Mutational analysis of a minibinder against a DUF2383 domain-containing protein

The target was a bacterial DUF2383 domain-containing protein, with the sequence: MPSSREDVKTRIDAIEESYEFFLAYAAQGLTSDQGSKSGGQLRGFLSKTETALDGLRSAFDSLVAEESLKPSDTWSDVLEVLERDASATLATVRLVSVQEGISSQLIDNLNANIHFRALLTDLFLMDELIGA

The starting minibinder had the sequence: SKELKRQRRRVKLKILMAKMDMQQAQHELKQLAEHGDPGDPDVQAEMRYLEEKLQMLEIMLKVLQQELKDVEAAEAADDAADNQ

Predicted starting complex, target first:
Amino acid sequence: MPSSREDVKTRIDAIEESYEFFLAYAAQGLTSDQGSKSGGQLRGFLSKTETALDGLRSAFDSLVAEESLKPSDTWSDVLEVLERDASATLATVRLVSVQEGISSQLIDNLNANIHFRALLTDLFLMDELIGA
Amino acid sequence: SKELKRQRRRVKLKILMAKMDMQQAQHELKQLAEHGDPGDPDVQAEMRYLEEKLQMLEIMLKVLQQELKDVEAAEAADDAADNQ
Repeated sequence: MPSSREDVKTRIDAIEESYEFFLAYAAQGLTSDQGSKSGGQLRGFLSKTETALDGLRSAFDSLVAEESLKPSDTWSDVLEVLERDASATLATVRLVSVQEGISSQLIDNLNANIHFRALLTDLFLMDELIGA
Repeated sequence: SKELKRQRRRVKLKILMAKMDMQQAQHELKQLAEHGDPGDPDVQAEMRYLEEKLQMLEIMLKVLQQELKDVEAAEAADDAADNQ
């Protein structure tokens, strides 16, 4: 059974790795993900992102409880912000995932999405605070 | 190590995001220069703000690029130590 810390770290890694791929995909100038190797990889990373985001708040709640992180109210307030950014990002990722064709331009717009950018910076902060 | 590889990826992401912010600020500055009234104090103030923002982003990018070099050097040293 992975610890809460390991679960959170794995989710952060998945989201960051996926975003790195999305940046590379956006640079390829593809009109569609269909019929290309990058397109198959893209859908895999979109699925990985969805999995990492689903239940992300709960994974952090477990970490806070398991390690008795204090002050509890301050952690809860920041995790509320994280949850809103993660939920908005998840909704956007799901909408992209259901498109019949996913162009590099569409992914460029996903990468620029304000909620996705906010989520990444939330995670940079959280990963620093929980440490190695 | 695994932690060094995670740090490398994170620094790379921060660099790419800083570059996106610079491109956006450069675009906004260009729009003001082309379409703004150069005699309007509010336009002048916004252009100065964007210029200062670009200077700060350039400094941040240099710091991040050095951090990337440092992490890559640490990874190389760690890999060499693991092979002994």

All structures were predicted, and every change in binding was computed from the modelled interfaces rather than measured.

The first variant carried K14->E, and its predicted affinity was lower than that of the starting design, which remained the reference. K14, in the binder's first helix, had rested against target F124, whereas the variant could not be placed on the target with confidence. The target surface here is rich in acidic residues, so reversing the charge may have introduced repulsion.

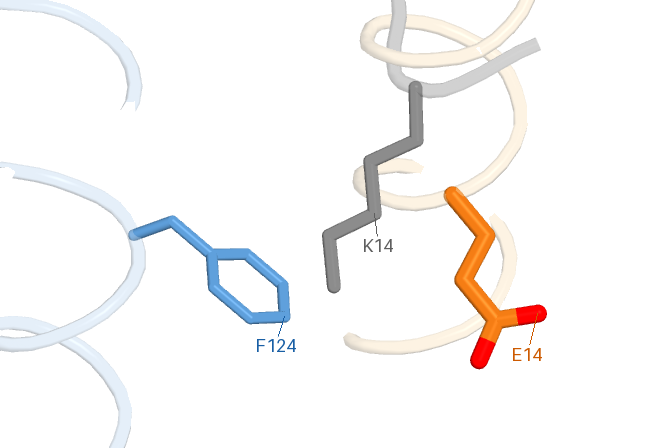
K14->E beside target F124, with the old side chain in gray, the new one in orange and the target residue in blue. Here and below, any dashes link polar atoms that lie close in one sampled model; only those that persist from model to model count as bonds in the text.

Combining R6->N with K14->N gave a far lower predicted affinity. In the reference, binder R6 lay against target D13 and formed a salt bridge with it, while K14 met target F124. No reliable binding mode emerged for the variant. Short, neutral asparagines probably supplied neither the reach nor the charge of the original residues, although the loss could not be divided between the two mutations.

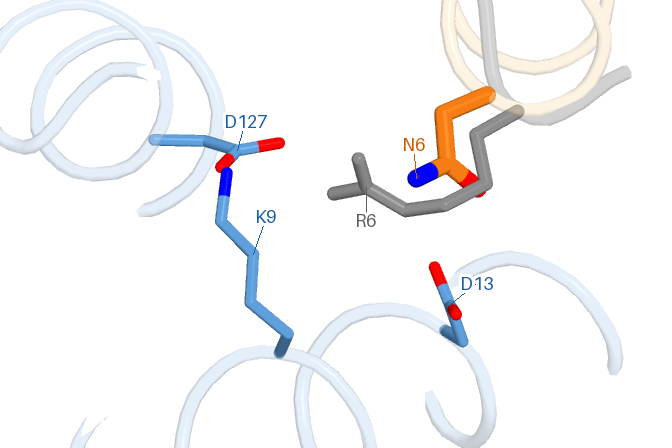
R6->N near target K9, D13 and D127, with the variant laid onto the reference pose.

With R9->W, predicted affinity was also far lower. Binder R9 had lain along target E16 and E17, an acidic pair well suited to a flexible, positive side chain. A bulky, uncharged indole would offer them no such attraction, but this remained an inference because the variant's position on the target was uncertain.

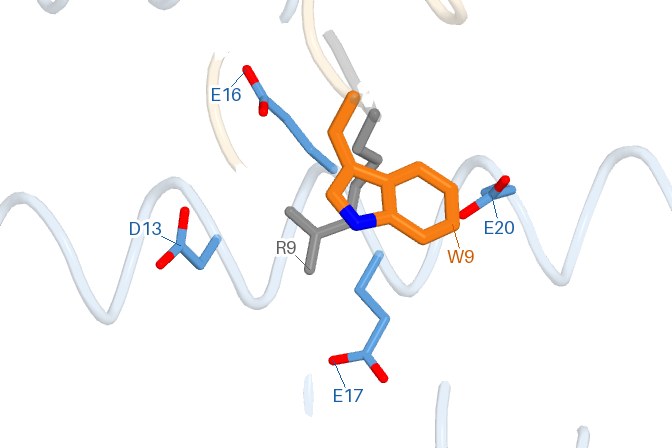
R9->W near target D13, E16, E17 and E20, with the variant laid onto the reference pose.

The next variant combined M20->F, Q24->D and M56->F; its predicted affinity was higher, and it became the reference. In the first helix, M20 had touched target L23 and N111, whereas F20 lay against target R117. Binder Q24 had no stable partner, but D24 formed a salt bridge with the same arginine. Position 56, in the second helix, made no lasting target contact before or after. Elsewhere, binder R9 exchanged its contact with target E16 for packing and a salt bridge with E20. An aromatic ring and a carboxylate both suit an arginine, which plausibly explained the gain, though no single mutation could be credited.

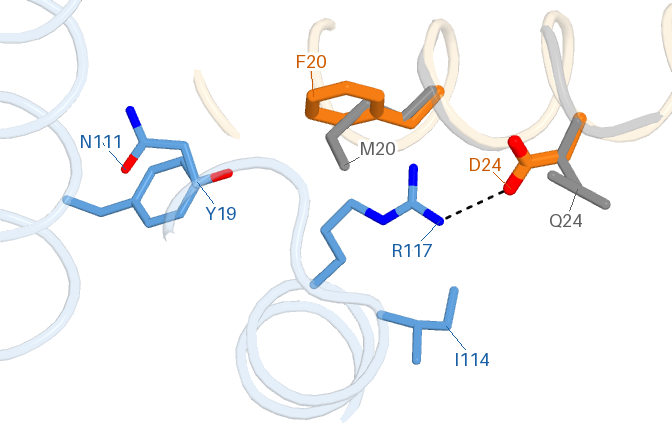
M20->F and Q24->D near target Y19, N111, I114 and R117, with the earlier binder laid onto the new pose.

L13->I left predicted affinity far lower than that of the new reference. Both leucine and isoleucine fitted against target E16, Y19 and F124, and the variant even gained salt bridges from binder R8 and K12 to target E20. The contacts therefore did not explain the loss. Isoleucine branches closer to the backbone, and that shape may have been hard to accommodate among the existing neighbours.

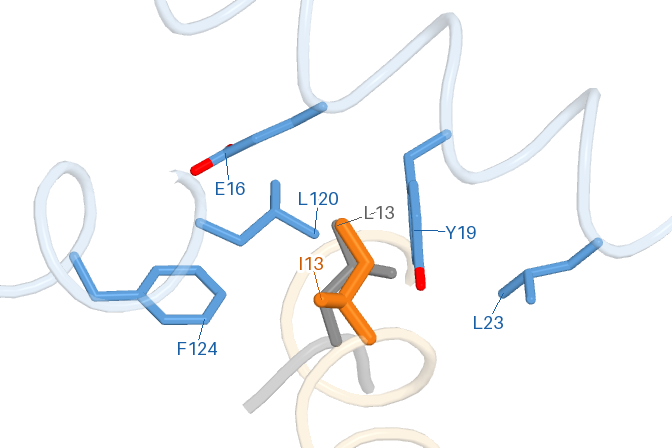
L13->I among target E16, Y19, L23, L120 and F124.

When L13->I was paired with L16->A, predicted affinity was higher, and both mutations were carried forward. Binder I13 again met target E16, Y19 and F124, while A16 kept the contact that leucine had made with target L23. Among other shifts, binder K12 gained a salt bridge to target E20 and F20 reached target N111, although R9 lost a salt bridge to target D13. This variant differed from the preceding one only at position 16, so alanine accounted for the reversal when I13 was present. The two positions lie about one helical turn apart, and the smaller side chain may have let the isoleucine settle against the target.

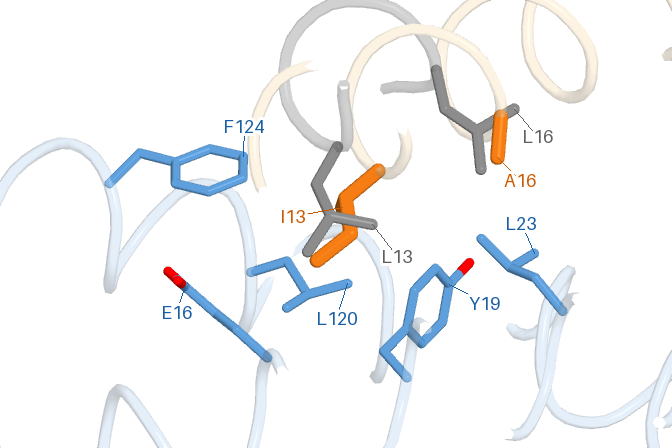
L13->I and L16->A among target E16, Y19, L23, L120 and F124.

Predicted affinity was higher again with M17->I, which joined the reference. Binder M17 had contacted target R117, L120 and F124. I17 kept the first two and gave up F124, while the neighbouring I13 now reached target L120. A compact, less flexible hydrophobic side chain may have allowed a closer fit on this largely nonpolar patch.

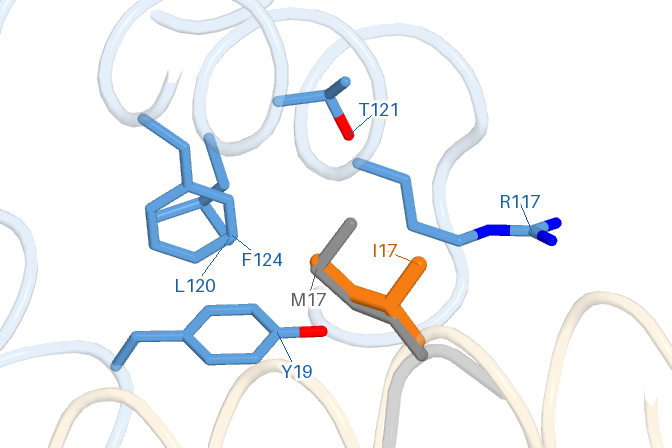
M17->I among target Y19, R117, L120, T121 and F124.

E46->R left predicted affinity essentially unchanged, and the reference was kept. Neither residue at this second-helix position engaged the target steadily, which probably explained why even a charge reversal was tolerated.

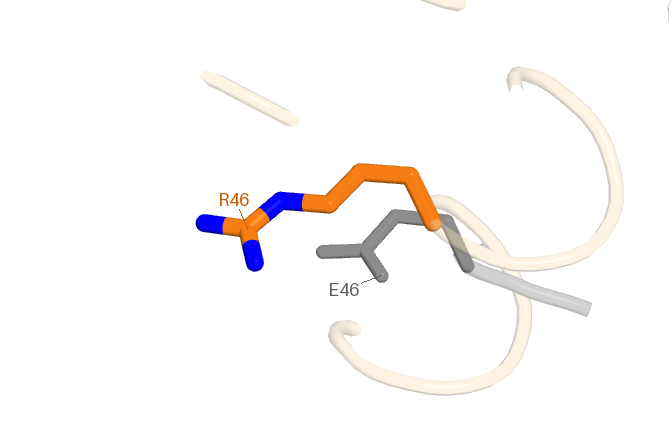
E46->R, with no target residue close enough to be drawn.

A variant with I17->W and D24->E had lower predicted affinity. Binder W17 retained the contacts with target R117 and L120, added F124 and formed a hydrogen bond to Y19. However, binder E24 did not keep the salt bridge that D24 had made with target R117, and I13 lost its packing against target E16 and L120. New contacts from binder R8 and R10 did not make up the difference. The large indole may have displaced its neighbour, or the longer acid may have been poorly positioned; the two effects were not separated.

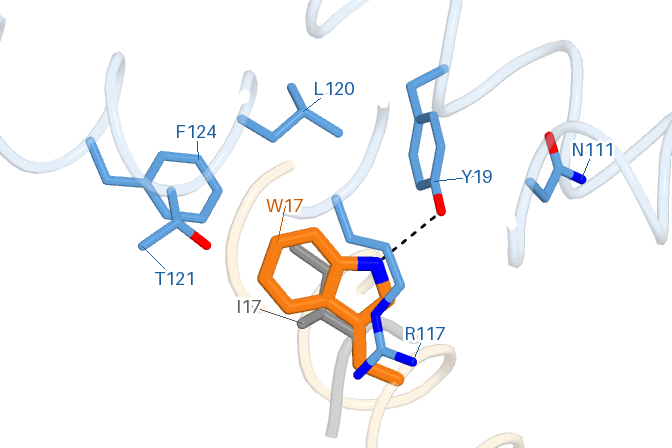
I17->W among target Y19, N111, R117, L120, T121 and F124.

E67->Q made no appreciable difference to predicted affinity and was not retained. The mutation removed a negative charge from the second helix, at a site where neither side chain had a persistent target partner.

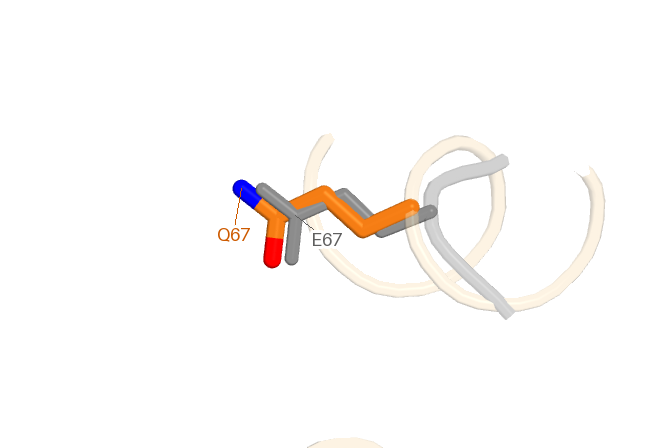
E67->Q, with no target residue near enough to appear.

Together, R8->L and A16->L made predicted affinity far lower. Binder position 8 had no steady target contact in either form, and L16 touched target L23 as alanine had. Binder R10 gained a contact with target E16, but I13 lost its contact with target L120. The variant restored the pairing of I13 with L16 that had fared badly earlier, suggesting again that the two fitted poorly together. Removing a positive charge at position 8 could also have contributed.

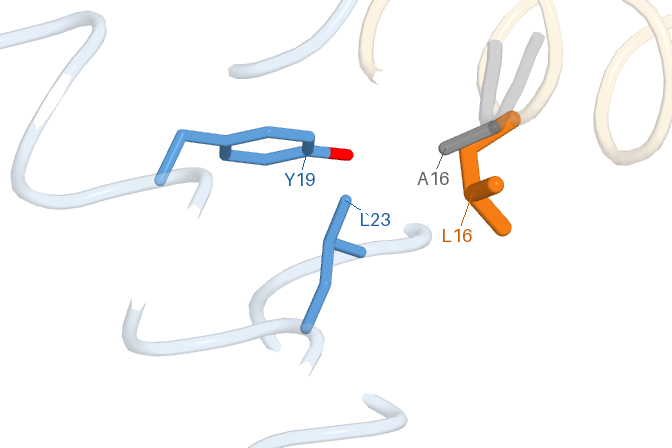
A16->L beside target Y19 and L23.

For D24->R, predicted affinity was lower than for the reference. The binder's aspartate had formed a salt bridge with target R117, and the replacement put a positive charge next to that arginine. Attraction presumably gave way to repulsion, and this single mutation supported the value of aspartate at position 24.

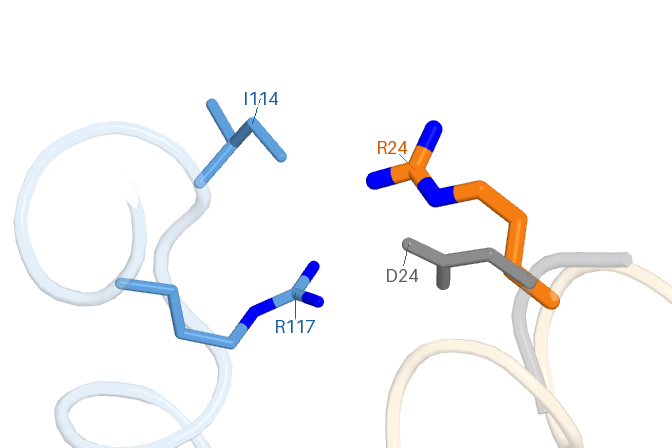
D24->R beside target I114 and R117.

The combination of Q26->R and P38->S had about the same predicted affinity as the reference, which stayed in place. Binder position 26 lay in the first helix and position 38 in a loop, and neither held a target contact before or after mutation. Even the binding helix thus appeared to tolerate change outside its contacting face.

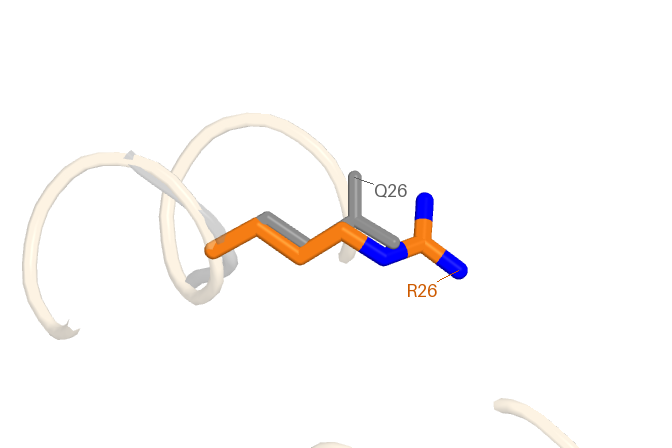
Q26->R, with no target residue within drawing distance.

Predicted affinity was similarly unaffected by V43->A, Q55->A and Q84->N, and none was adopted. The first two shortened side chains in the second helix, and the third altered the binder's terminal residue. None of these sites interacted consistently with the target in either design.

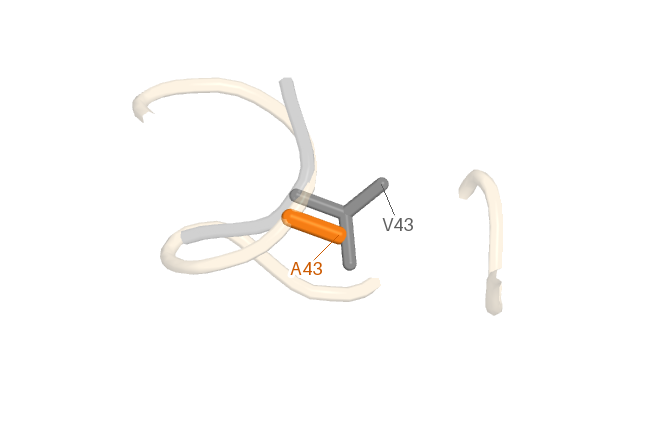
V43->A, with no target residue close enough to be shown.

With P41->V, Q44->P and I59->V, predicted affinity stayed roughly level, so the reference stood. All three positions belonged to the second helix and lacked stable target contacts throughout. Proline often disrupts a helix, but its position near the start of this one may have limited the cost.

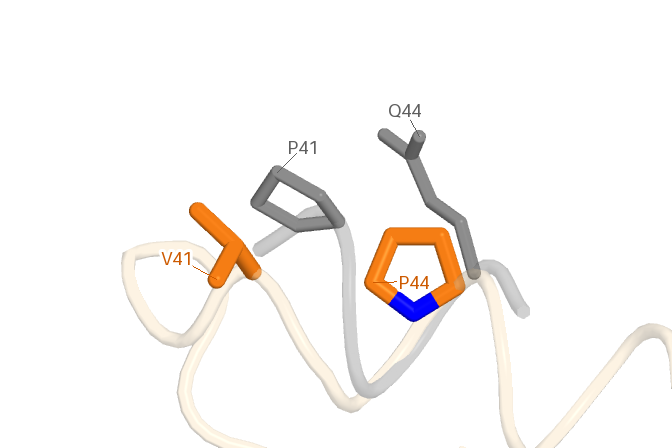
P41->V and Q44->P, with no target residue near enough to be drawn.

A variant carrying E51->R, E67->Q and N83->G showed little change in predicted affinity and did not replace the reference. Neither the old nor the new residues at these second-helix sites maintained contact with the target. Making the binder more positive outside the interface therefore brought no evident benefit.

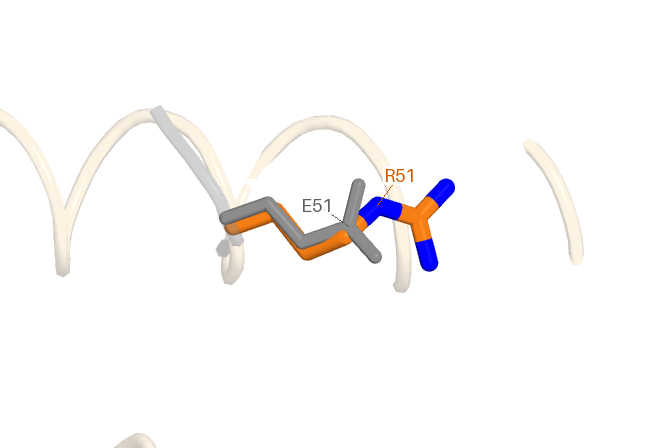
E51->R, with no target residue close enough to appear.

The best design overall was the one obtained with M17->I, and its predicted affinity was far higher than that of the starting design. It carried L13->I, L16->A, M17->I, M20->F, Q24->D and M56->F, had a confidently modelled interface, and had the sequence: SKELKRQRRRVKIKIAIAKFDMQDAQHELKQLAEHGDPGDPDVQAEMRYLEEKLQFLEIMLKVLQQELKDVEAAEAADDAADNQ

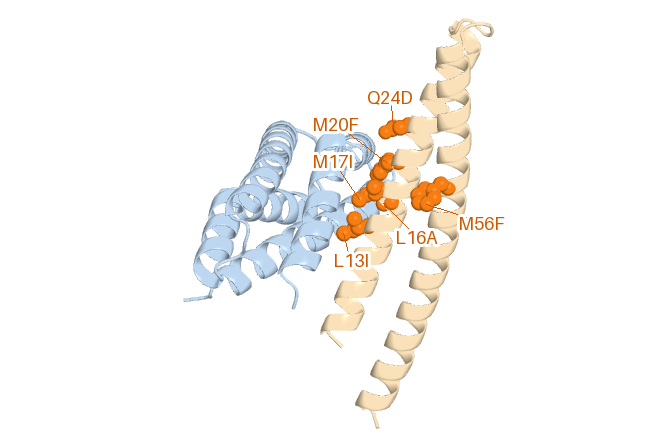
The whole final complex, with the target in pale blue, the binder in pale orange and the side chains that differ from the start as orange spheres.

Taken together, the predictions favored a binder whose first helix matched three neighbouring regions of the target. At one end, they favored long, positive side chains facing acidic residues: binder R9 and K12 formed salt bridges with target E20, R10 paired with target E16 and D127, and K14 lay against target F124. In the middle, they favored compact hydrophobic residues, with binder I13 against target Y19, L120 and F124, I17 against target R117 and L120, and a small A16 beside target L23. At the other end, they favored an aromatic residue and short acids around target R117, with binder F20 touching it as well as N111 and A112, and binder D21 and D24 supplying salt bridges.

The changes to avoid in the binder, according to these predictions, were tryptophan at position 9, an acid at 14, a positive charge at 24, and leucine at 16 alongside I13. Asparagines at 6 and 14, and W17 with E24, were unfavorable as pairs. Variants that changed only positions outside the interface left predicted affinity about where it was, while within the interface, matching charges and the fit between neighbouring side chains appeared to matter more than simply adding contacts.